# Designing a minibinder for a twitching mobility protein

A surface that mixes oily side chains, charged groups and exposed backbone poses a chemical problem: a binder must cover the oily parts while replacing the hydrogen bonds that polar groups lose when water leaves. Here that surface belongs to a twitching mobility protein from a gammaproteobacterium, and the binder has 78 residues.

Target sequence: MFPPYQQQQIRVQLSAVIEAVISQQLLPKATGSGRVAAHEIMLATPAIRNLIREGKNHQIDTSILTSGALGMQTMDTSLINLYKRGAITKETAISQAYNMDEIKKKI

Starting binder: SHNYALLYVLAGKRPPGGEEISEEEAERRFGVRRVVIRLSDPNLSDATIQELVDLVLEIRGLRSENYFVFRVEVERVQ

Predicted starting complex, target first:
């Protein structure tokens, strides 16, 4: 854990230089053959830069979810969509989720 | 403009009890999630990049009950 002064300095620096975080997970298809990708896309909008700077990390998912028009998406939303399209099993979506309890409510 | 490839094993809200495993074993047991982090400052030191990567993973990785393995690549934007 960083000291409070050093933690603030790192948050400020990250908020200034971050442009994007793009995550990919390859998952087995529900058909049993082949794989399909789930993605998380975070773009550093002014709102997200502010959340990082202020240490309000728990609010970032909401900012991503409300910014789908910019192409932003959480991993768990990607998993839910793949499951609803029949591409992956329910068990695969749950096992790969960041928020297992929340994803269980939505699939 | 440097690309970095780093491997992380992250636990959710509680770290694994004292077990140490090799990076190769961690990749086999948990799979690998590929992460690209784009940074806009071409003059960052490697030490600073490491600190920034650690913070990004804290922000986006440490809020899960699941264990995830990340292969992190850093892309500097000119």
């Amino acid at each position: 854990m960083f000291p409070p002064y050093q933690q603030q300095q790192i948050r400020v620096q990250l908020s200034a230089v971050i442009e994007a975080v793009i995550s990919q997970q390859l998952l087995p298809k529900a058909t049993g053959s082949g794989r399909v990708a789930a993605h998380e896309i975070m773009l550093a909008t002014p709102a997200i830069r502010n959340l990082i700077r202020e240490g309000k990390n728990h609010q970032i998912d909401t900012s991503i979810l409300t910014s789908g028009a910019l192409g932003m998406q959480t991993m768990d939303t990607s998993l839910i969509n793949l499951y609803k399209r029949g591409a992956i099993t329910k068990e695969t979506a749950i096992s790969q989720a960041y928020n297992m309890d929340e994803i269980k409510k939505k699939i | 403009s440097h690309n970095y490839a780093l491997l992380y094993v992250l636990a959710g809200k509680r770290p694994p009890g004292g077990e140490e495993i090799s990076e190769e074993e961690a990749e086999r047991r948990f799979g690998v999630r590929r992460v690209v982090i784009r940074l806009s400052d071409p003059n960052l030191s490697d030490a600073t990049i490491q600190e920034l990567v650690d913070l990004v993973l804290e922000i986006r990785g440490l809020r899960s009950e699941n264990y995830f393995v990340f292969r992190v690549e850093v892309e500097r934007v000119q």

Nothing here is measured; all structures and outcomes are computed predictions. Each trial mutates the parent, meaning the best binder so far, and is compared with it.

## Trial 1: L52G

Could L52G weaken the interaction with the target? Yes, the prediction is that it does.

Leu52, in the binder's second helix, rests against target Ile10, Gln13 and Leu14, whereas glycine only grazes Leu14. Binder Leu55 also loses its hold on this patch, and new contacts from binder Ile37 and Ala47 do not compensate. Glycine probably leaves an oily surface uncovered and may loosen the helix. The starting design remains the parent.

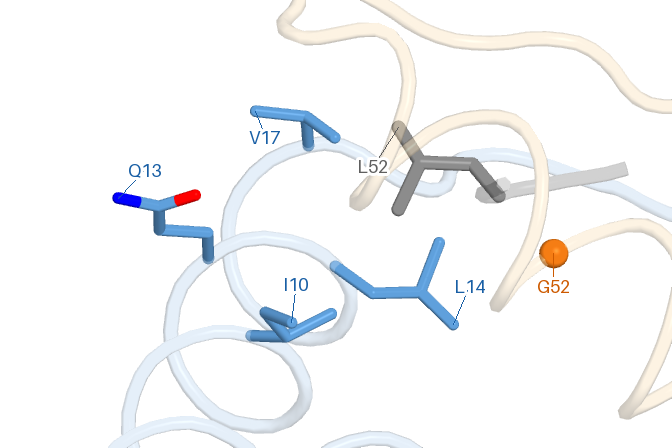
L52G near target Ile10, Gln13, Leu14 and Val17, with the old side chain gray, the new one orange and target residues blue. Dashes in these pictures mark polar contacts in a single prediction; the text counts only contacts that most of the models share.

## Trial 2: F68V and F70P

After F68V and F70P, how well does the binder bind? Less well than before, by prediction.

In the binder's third strand, Phe68 lies against target Gln96 and Tyr98, and Phe70 brushes Tyr98. Neither replacement keeps a steady contact. Lost aromatic packing could be responsible, as could proline, which lacks the amide hydrogen used in strand pairing. Both mutations are dropped.

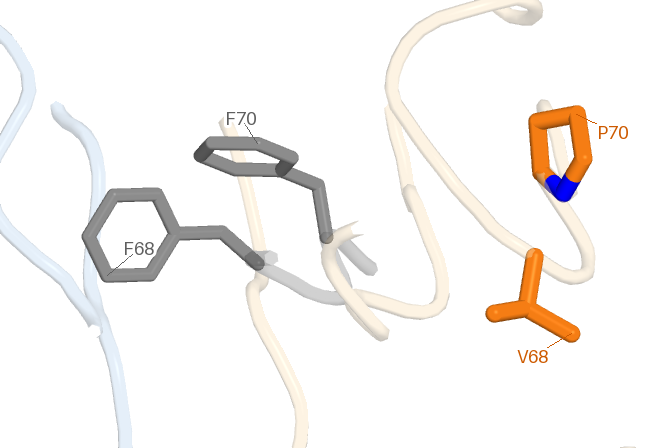
F68V and F70P, with the old binder laid onto the new pose and no target residue close enough to draw.

## Trial 3: V32A and V36A

Is the variant with V32A and V36A a stronger binder than the parent? Yes, it is predicted to be stronger.

Binder loop position 32 only skims the target with either residue. Position 36, in the second strand, keeps its backbone hydrogen bonding to target Ile22. Nearby, binder Ile37 now meets target Val21 and binder Arg38 forms a salt bridge with target Glu19, although binder Arg33 loses contacts with target Gln96 and Tyr98.

Smaller side chains may let the strand settle differently, but neither mutation can be credited alone. This variant becomes the parent.

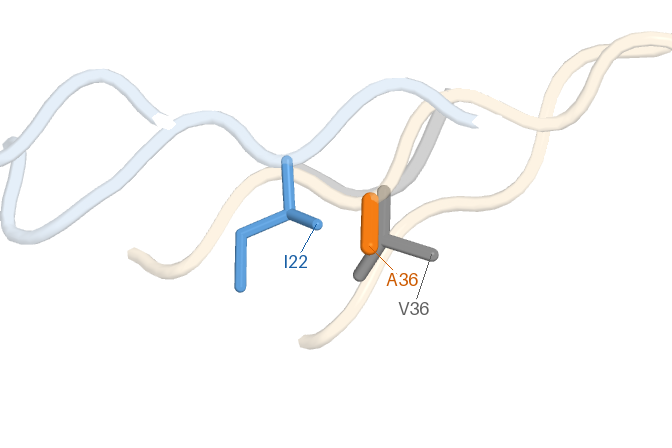
V36A beside target Ile22.

## Trial 4: G12N

Does the binder attach better after G12N? No, it is expected to attach less well.

Position 12, in the binder's first strand, has no steady target contact before or after, so the contacts do not explain the loss. The fold may have little room for a side chain here. Gly12 stays.

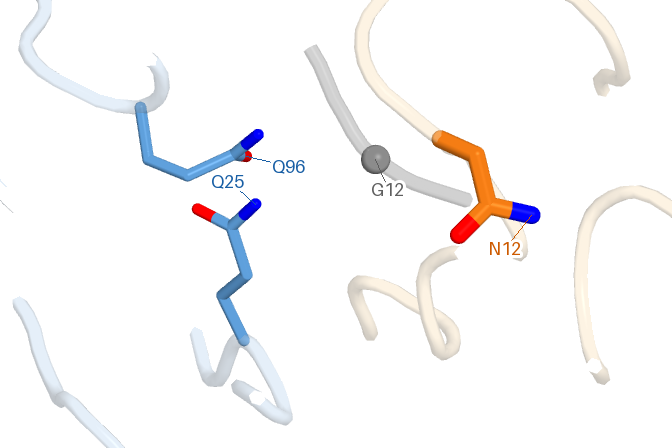
G12N with target Gln25 and Gln96.

## Trial 5: R38L

Is it true that R38L leaves binding unaffected? No, predicted binding drops.

Binder Arg38 pairs its backbone with target Glu19 and Ala20 while its side chain forms the salt bridge to Glu19. Leucine keeps the backbone bonds and leans on Ala20, but cannot pair with a charge. Binder Ile37 also leaves target Val21. Despite new bonds elsewhere, including a salt bridge from binder Glu27 to target Arg35, the result suggests that the positive charge is useful. Arg38 stays.

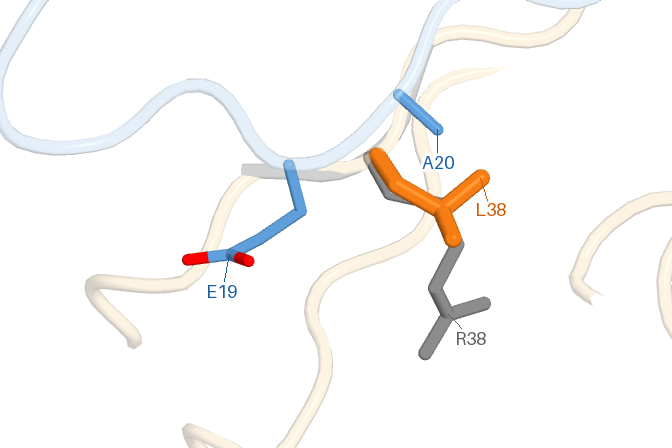
R38L beside target Glu19 and Ala20.

## Trial 6: R38D

Is the R38D variant a poorer binder than the parent? Yes, it is predicted to be far poorer.

The variant has no reliable placement on the target, so its contacts cannot be read. Aspartate would put a negative charge where arginine pairs with target Glu19, and repulsion could explain why it fares worse than neutral leucine. The parent is unchanged.

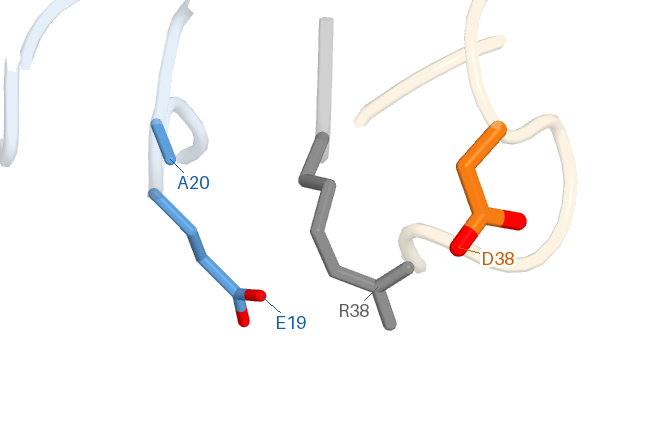
R38D near target Glu19 and Ala20, with the variant laid onto the earlier design's pose.

## Trial 7: L39W and I59Y

Could L39W and I59Y weaken the interaction? Yes, they likely do.

On the binder's second strand, Leu39 covers target Val17 and Ile18, while tryptophan keeps only Val17. On the second helix, tyrosine gives up Ile59's contact with target Ile52, reaches target Val21, Met42 and Ile60, and hydrogen-bonds to target Glu40.

Other contacts rearrange, and binder Arg38 loses its salt bridge. The larger rings may disturb the fit, though either mutation could be responsible. Neither is kept.

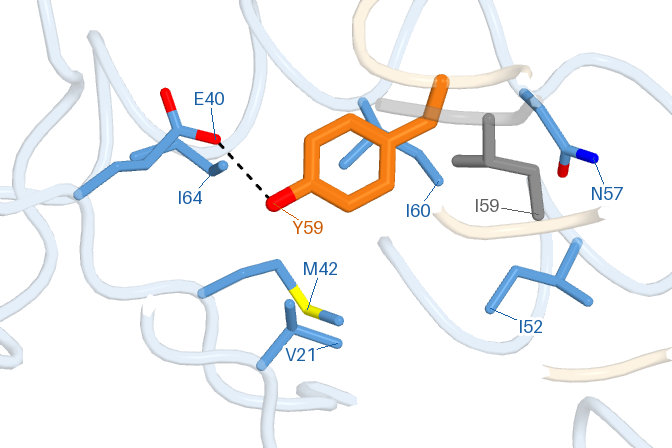
I59Y among target Val21, Glu40, Met42, Ile52, Asn57, Ile60 and Ile64.

## Trial 8: R33S

After R33S, how well does the binder bind? Probably less well, according to the prediction.

Arg33, in the binder's second strand, both hydrogen-bonds to target Gln25 and lies against it. Serine keeps a hydrogen bond but loses the packing, which suggests that arginine's long side chain contributes more than a polar tip. Arg33 stays.

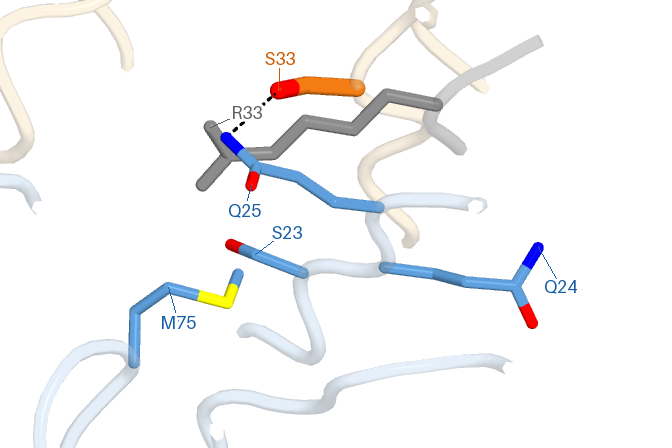
R33S near target Ser23, Gln24, Gln25 and Met75.

## Trial 9: R34L and I37Y

Is the variant with R34L and I37Y a stronger binder than the parent? No, it is predicted to be much weaker.

In the parent's second strand, Arg34 bonds backbone to backbone with target Gln24, and Ile37 sits against target Val21. The variant cannot be placed with confidence. Tyrosine might crowd the space beside Val21, or losing arginine might unsettle the binder, but this trial cannot separate the two. Both are discarded.

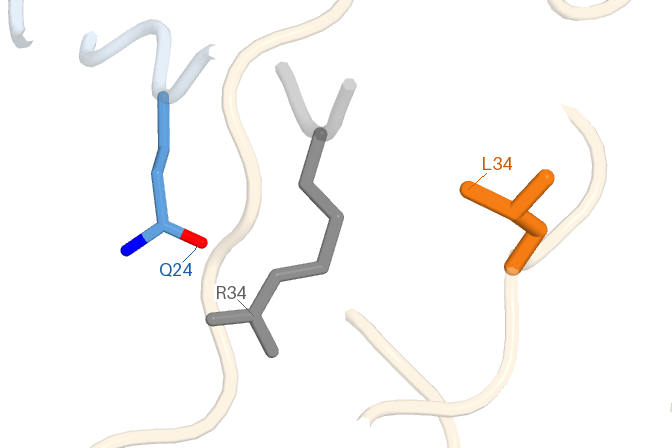
R34L near target Gln24, with the variant laid onto the earlier design's pose.

## Trial 10: S40K and E51R

Does the binder attach better after S40K and E51R? No, the computed attachment is weaker.

Binder Ser40, in the loop after the second strand, bonds to the backbone of target Val17 through both its own backbone and its hydroxyl. Lysine keeps only the backbone bond and forms no salt bridge with nearby target Glu19. In the second helix, Glu51 touches target Phe2 and Ile10, while arginine retains only Ile10. Either loss may matter, and the parent stands.

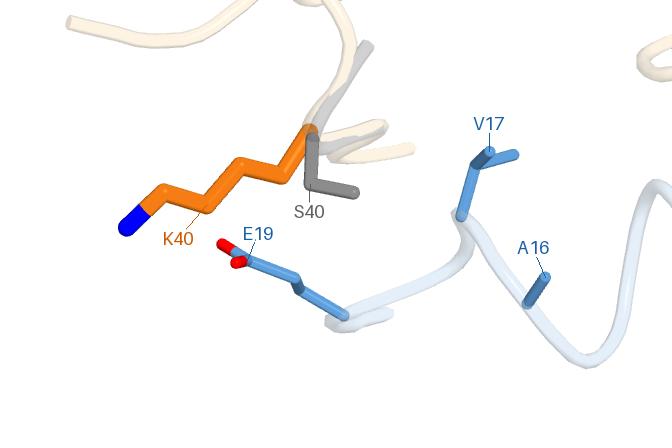
S40K beside target Ala16, Val17 and Glu19.

## Trial 11: K13M

Is it true that K13M leaves binding unaffected? Yes, predicted binding is essentially the same.

Lys13, in the binder's first strand, only brushes target Ser95 and Gln96, and methionine makes no steady contact. Binder Leu52 slips off target Ile10 without evident cost. The charge at position 13 seems to matter little, and Lys13 is retained.

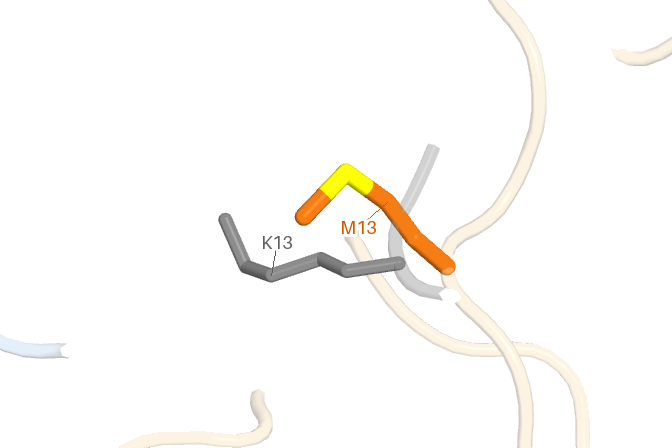
K13M, with the old binder laid onto the new pose and no target residue close enough to draw.

## Trial 12: A36I

Is the A36I variant a poorer binder than the parent? Yes, it is expected to be poorer.

Isoleucine keeps the backbone bonding to target Ile22 but adds no packing of its own. Binder Ser40 gains a hydrogen bond to target Glu19, while binder Arg38 trades its salt bridge for contact with target Ala20. That bridge is also absent with the original Val36, so a branched side chain here may shift the strand unfavorably. Ala36 stays.

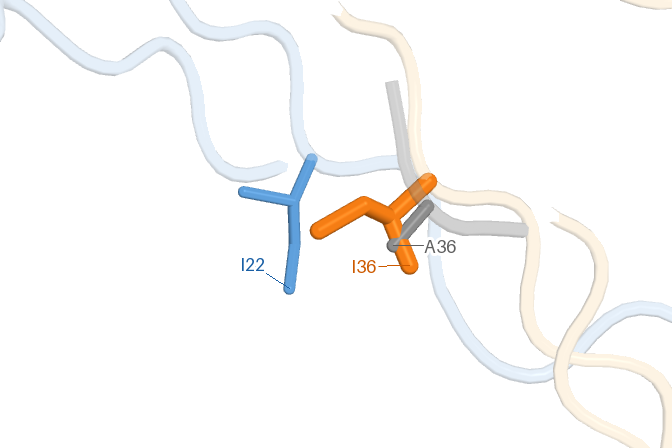
A36I beside target Ile22.

## Trial 13: E51S and V56K

Could E51S and V56K weaken the interaction? Yes, and the predicted loss is large.

Both lie in the binder's second helix. Serine keeps Glu51's contacts with target Phe2 and Ile10, but lysine loses Val56's packing against target Leu14 and Val21. Binder Leu52 and Ile59 lose contacts too. A charge facing this oily patch is the likelier cause, although V56K is not tested alone. Neither mutation carries forward.

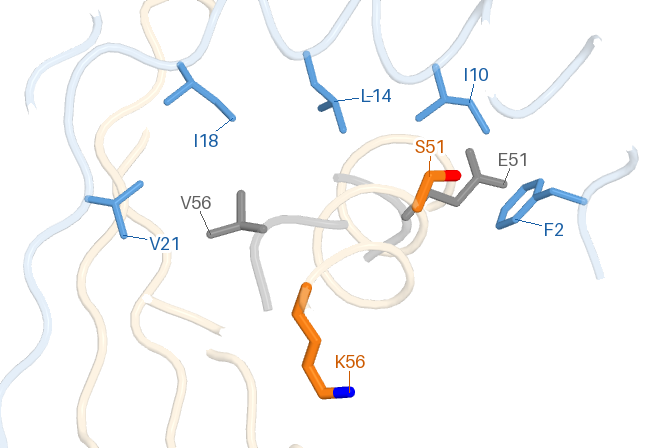
E51S and V56K with target Phe2, Ile10, Leu14, Ile18 and Val21.

## Trial 14: A11V

After A11V, how well does the binder bind? Better than before, by prediction.

Neither residue at this position in the binder's first strand steadily touches the target. The only contact change is binder Leu52 leaving target Ile10, which does not explain a gain. Valine suits strands and may steady the binder's fold. This variant becomes the parent.

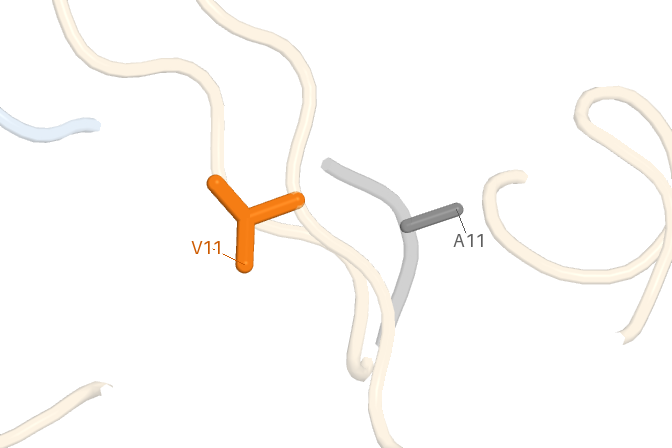
A11V, with the old binder laid onto the new pose and no target residue close enough to draw.

## Trial 15: F30L

Is the F30L variant a stronger binder than the parent? No, the two are predicted to be about equivalent.

From a binder loop, Phe30 spreads across target Leu26, Leu27, Pro28 and Arg35. Leucine keeps Leu27 and reaches target Gln96, to which the backbone of binder Gly31 now hydrogen-bonds. The new contacts may offset the lost ones. Phe30 stays.

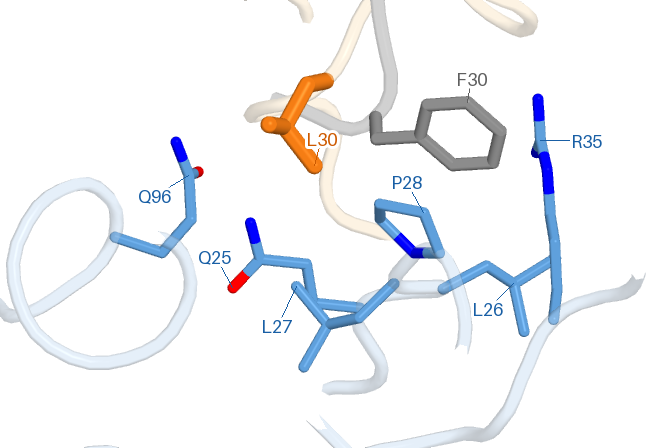
F30L among target Gln25, Leu26, Leu27, Pro28, Arg35 and Gln96.

## Trial 16: R38Y and D41Q

Does the binder attach better after R38Y and D41Q? No, it is predicted to attach less well.

Tyrosine preserves the strand's backbone bonds and lies against target Ala20 and Ile22, but gives up the salt bridge to target Glu19. In the following loop, glutamine packs against target Val17, which Asp41 only grazes. Binder Phe30 loses most of its contacts. The outcome fits the other substitutions of Arg38, though D41Q may contribute. Both are dropped.

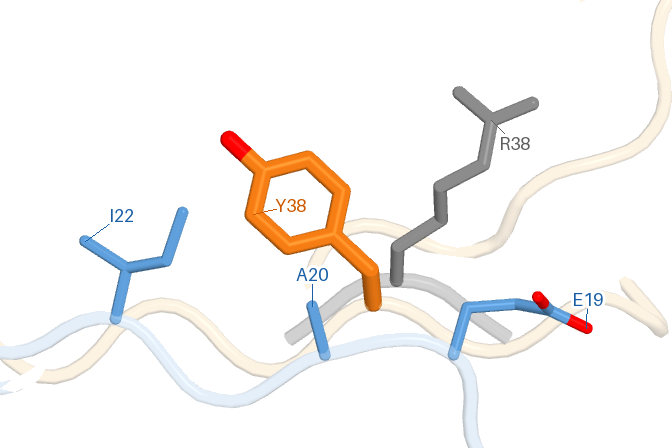
R38Y beside target Glu19, Ala20 and Ile22.

## Trial 17: F30L and G61D

Is it true that F30L and G61D leave binding unaffected? Yes, the prediction is essentially unchanged.

Binder Leu30 again meets target Leu27 and Gln96 in place of phenylalanine's wider patch. Gly61, in a binder loop, skims target Tyr98, and aspartate makes no steady contact. Since F30L alone is about neutral, G61D appears to add little. Neither is adopted.

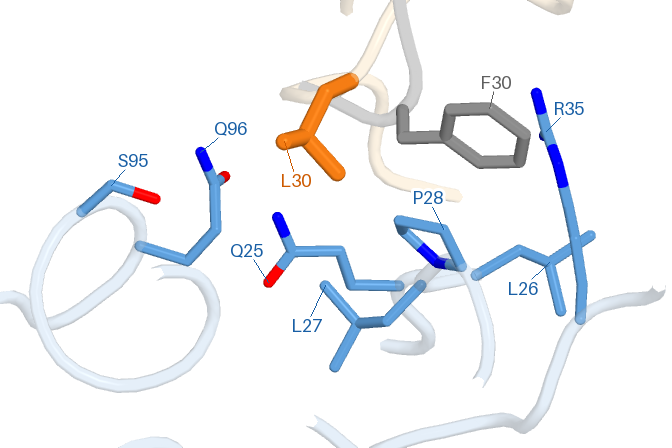
F30L near target Gln25, Leu26, Leu27, Pro28, Arg35, Ser95 and Gln96.

## The resulting design

The best design comes from trial 14 and carries A11V, V32A and V36A. It is predicted to bind far better than the starting design, with a confidently modelled interface.

Final binder: SHNYALLYVLVGKRPPGGEEISEEEAERRFGARRVAIRLSDPNLSDATIQELVDLVLEIRGLRSENYFVFRVEVERVQ

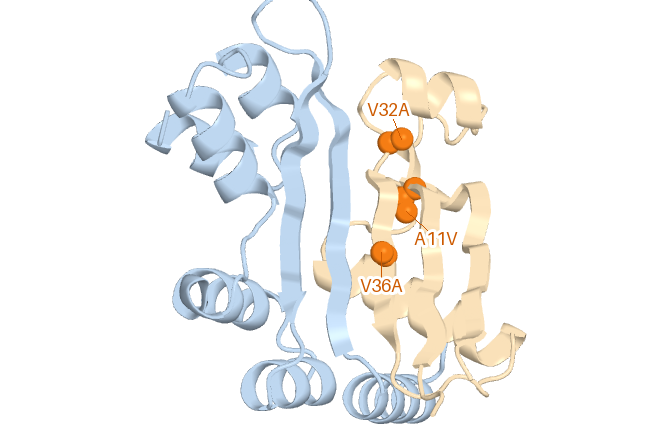
The final complex, with the target pale blue, the binder pale orange and side chains that differ from the start as orange spheres.

## What this target wants

The predictions favor a binder strand that pairs with the target's backbone from Val17 to Gln24, through binder positions 34, 36, 38 and 40. Along it, they favor a long arginine at 33 against target Gln25, a small residue at 36 and a positive charge at 38 for target Glu19. Binder Ile37 and Leu39 cover target Val21, Val17 and Ile18, and Ser40 offers its hydroxyl to the target's backbone.

Beside the strand, the favored helix is aliphatic: binder Leu52, Leu55, Val56 and Ile59 cover target Ile10, Leu14, Val21, Ile52 and Ile60. Binder Arg60 pairs with target Glu40 and Asp61, though no trial tests it. Position 30 accepts phenylalanine or leucine, and away from the interface valine is preferred to alanine at 11 and glycine to asparagine at 12.

The predictions argue against an acid at 38, a bulky branched residue at 36 and glycine at 52. On the weaker evidence of paired mutations, they also discourage a charge at 56, large rings at 37, 39 and 59, and replacing both phenylalanines at 68 and 70.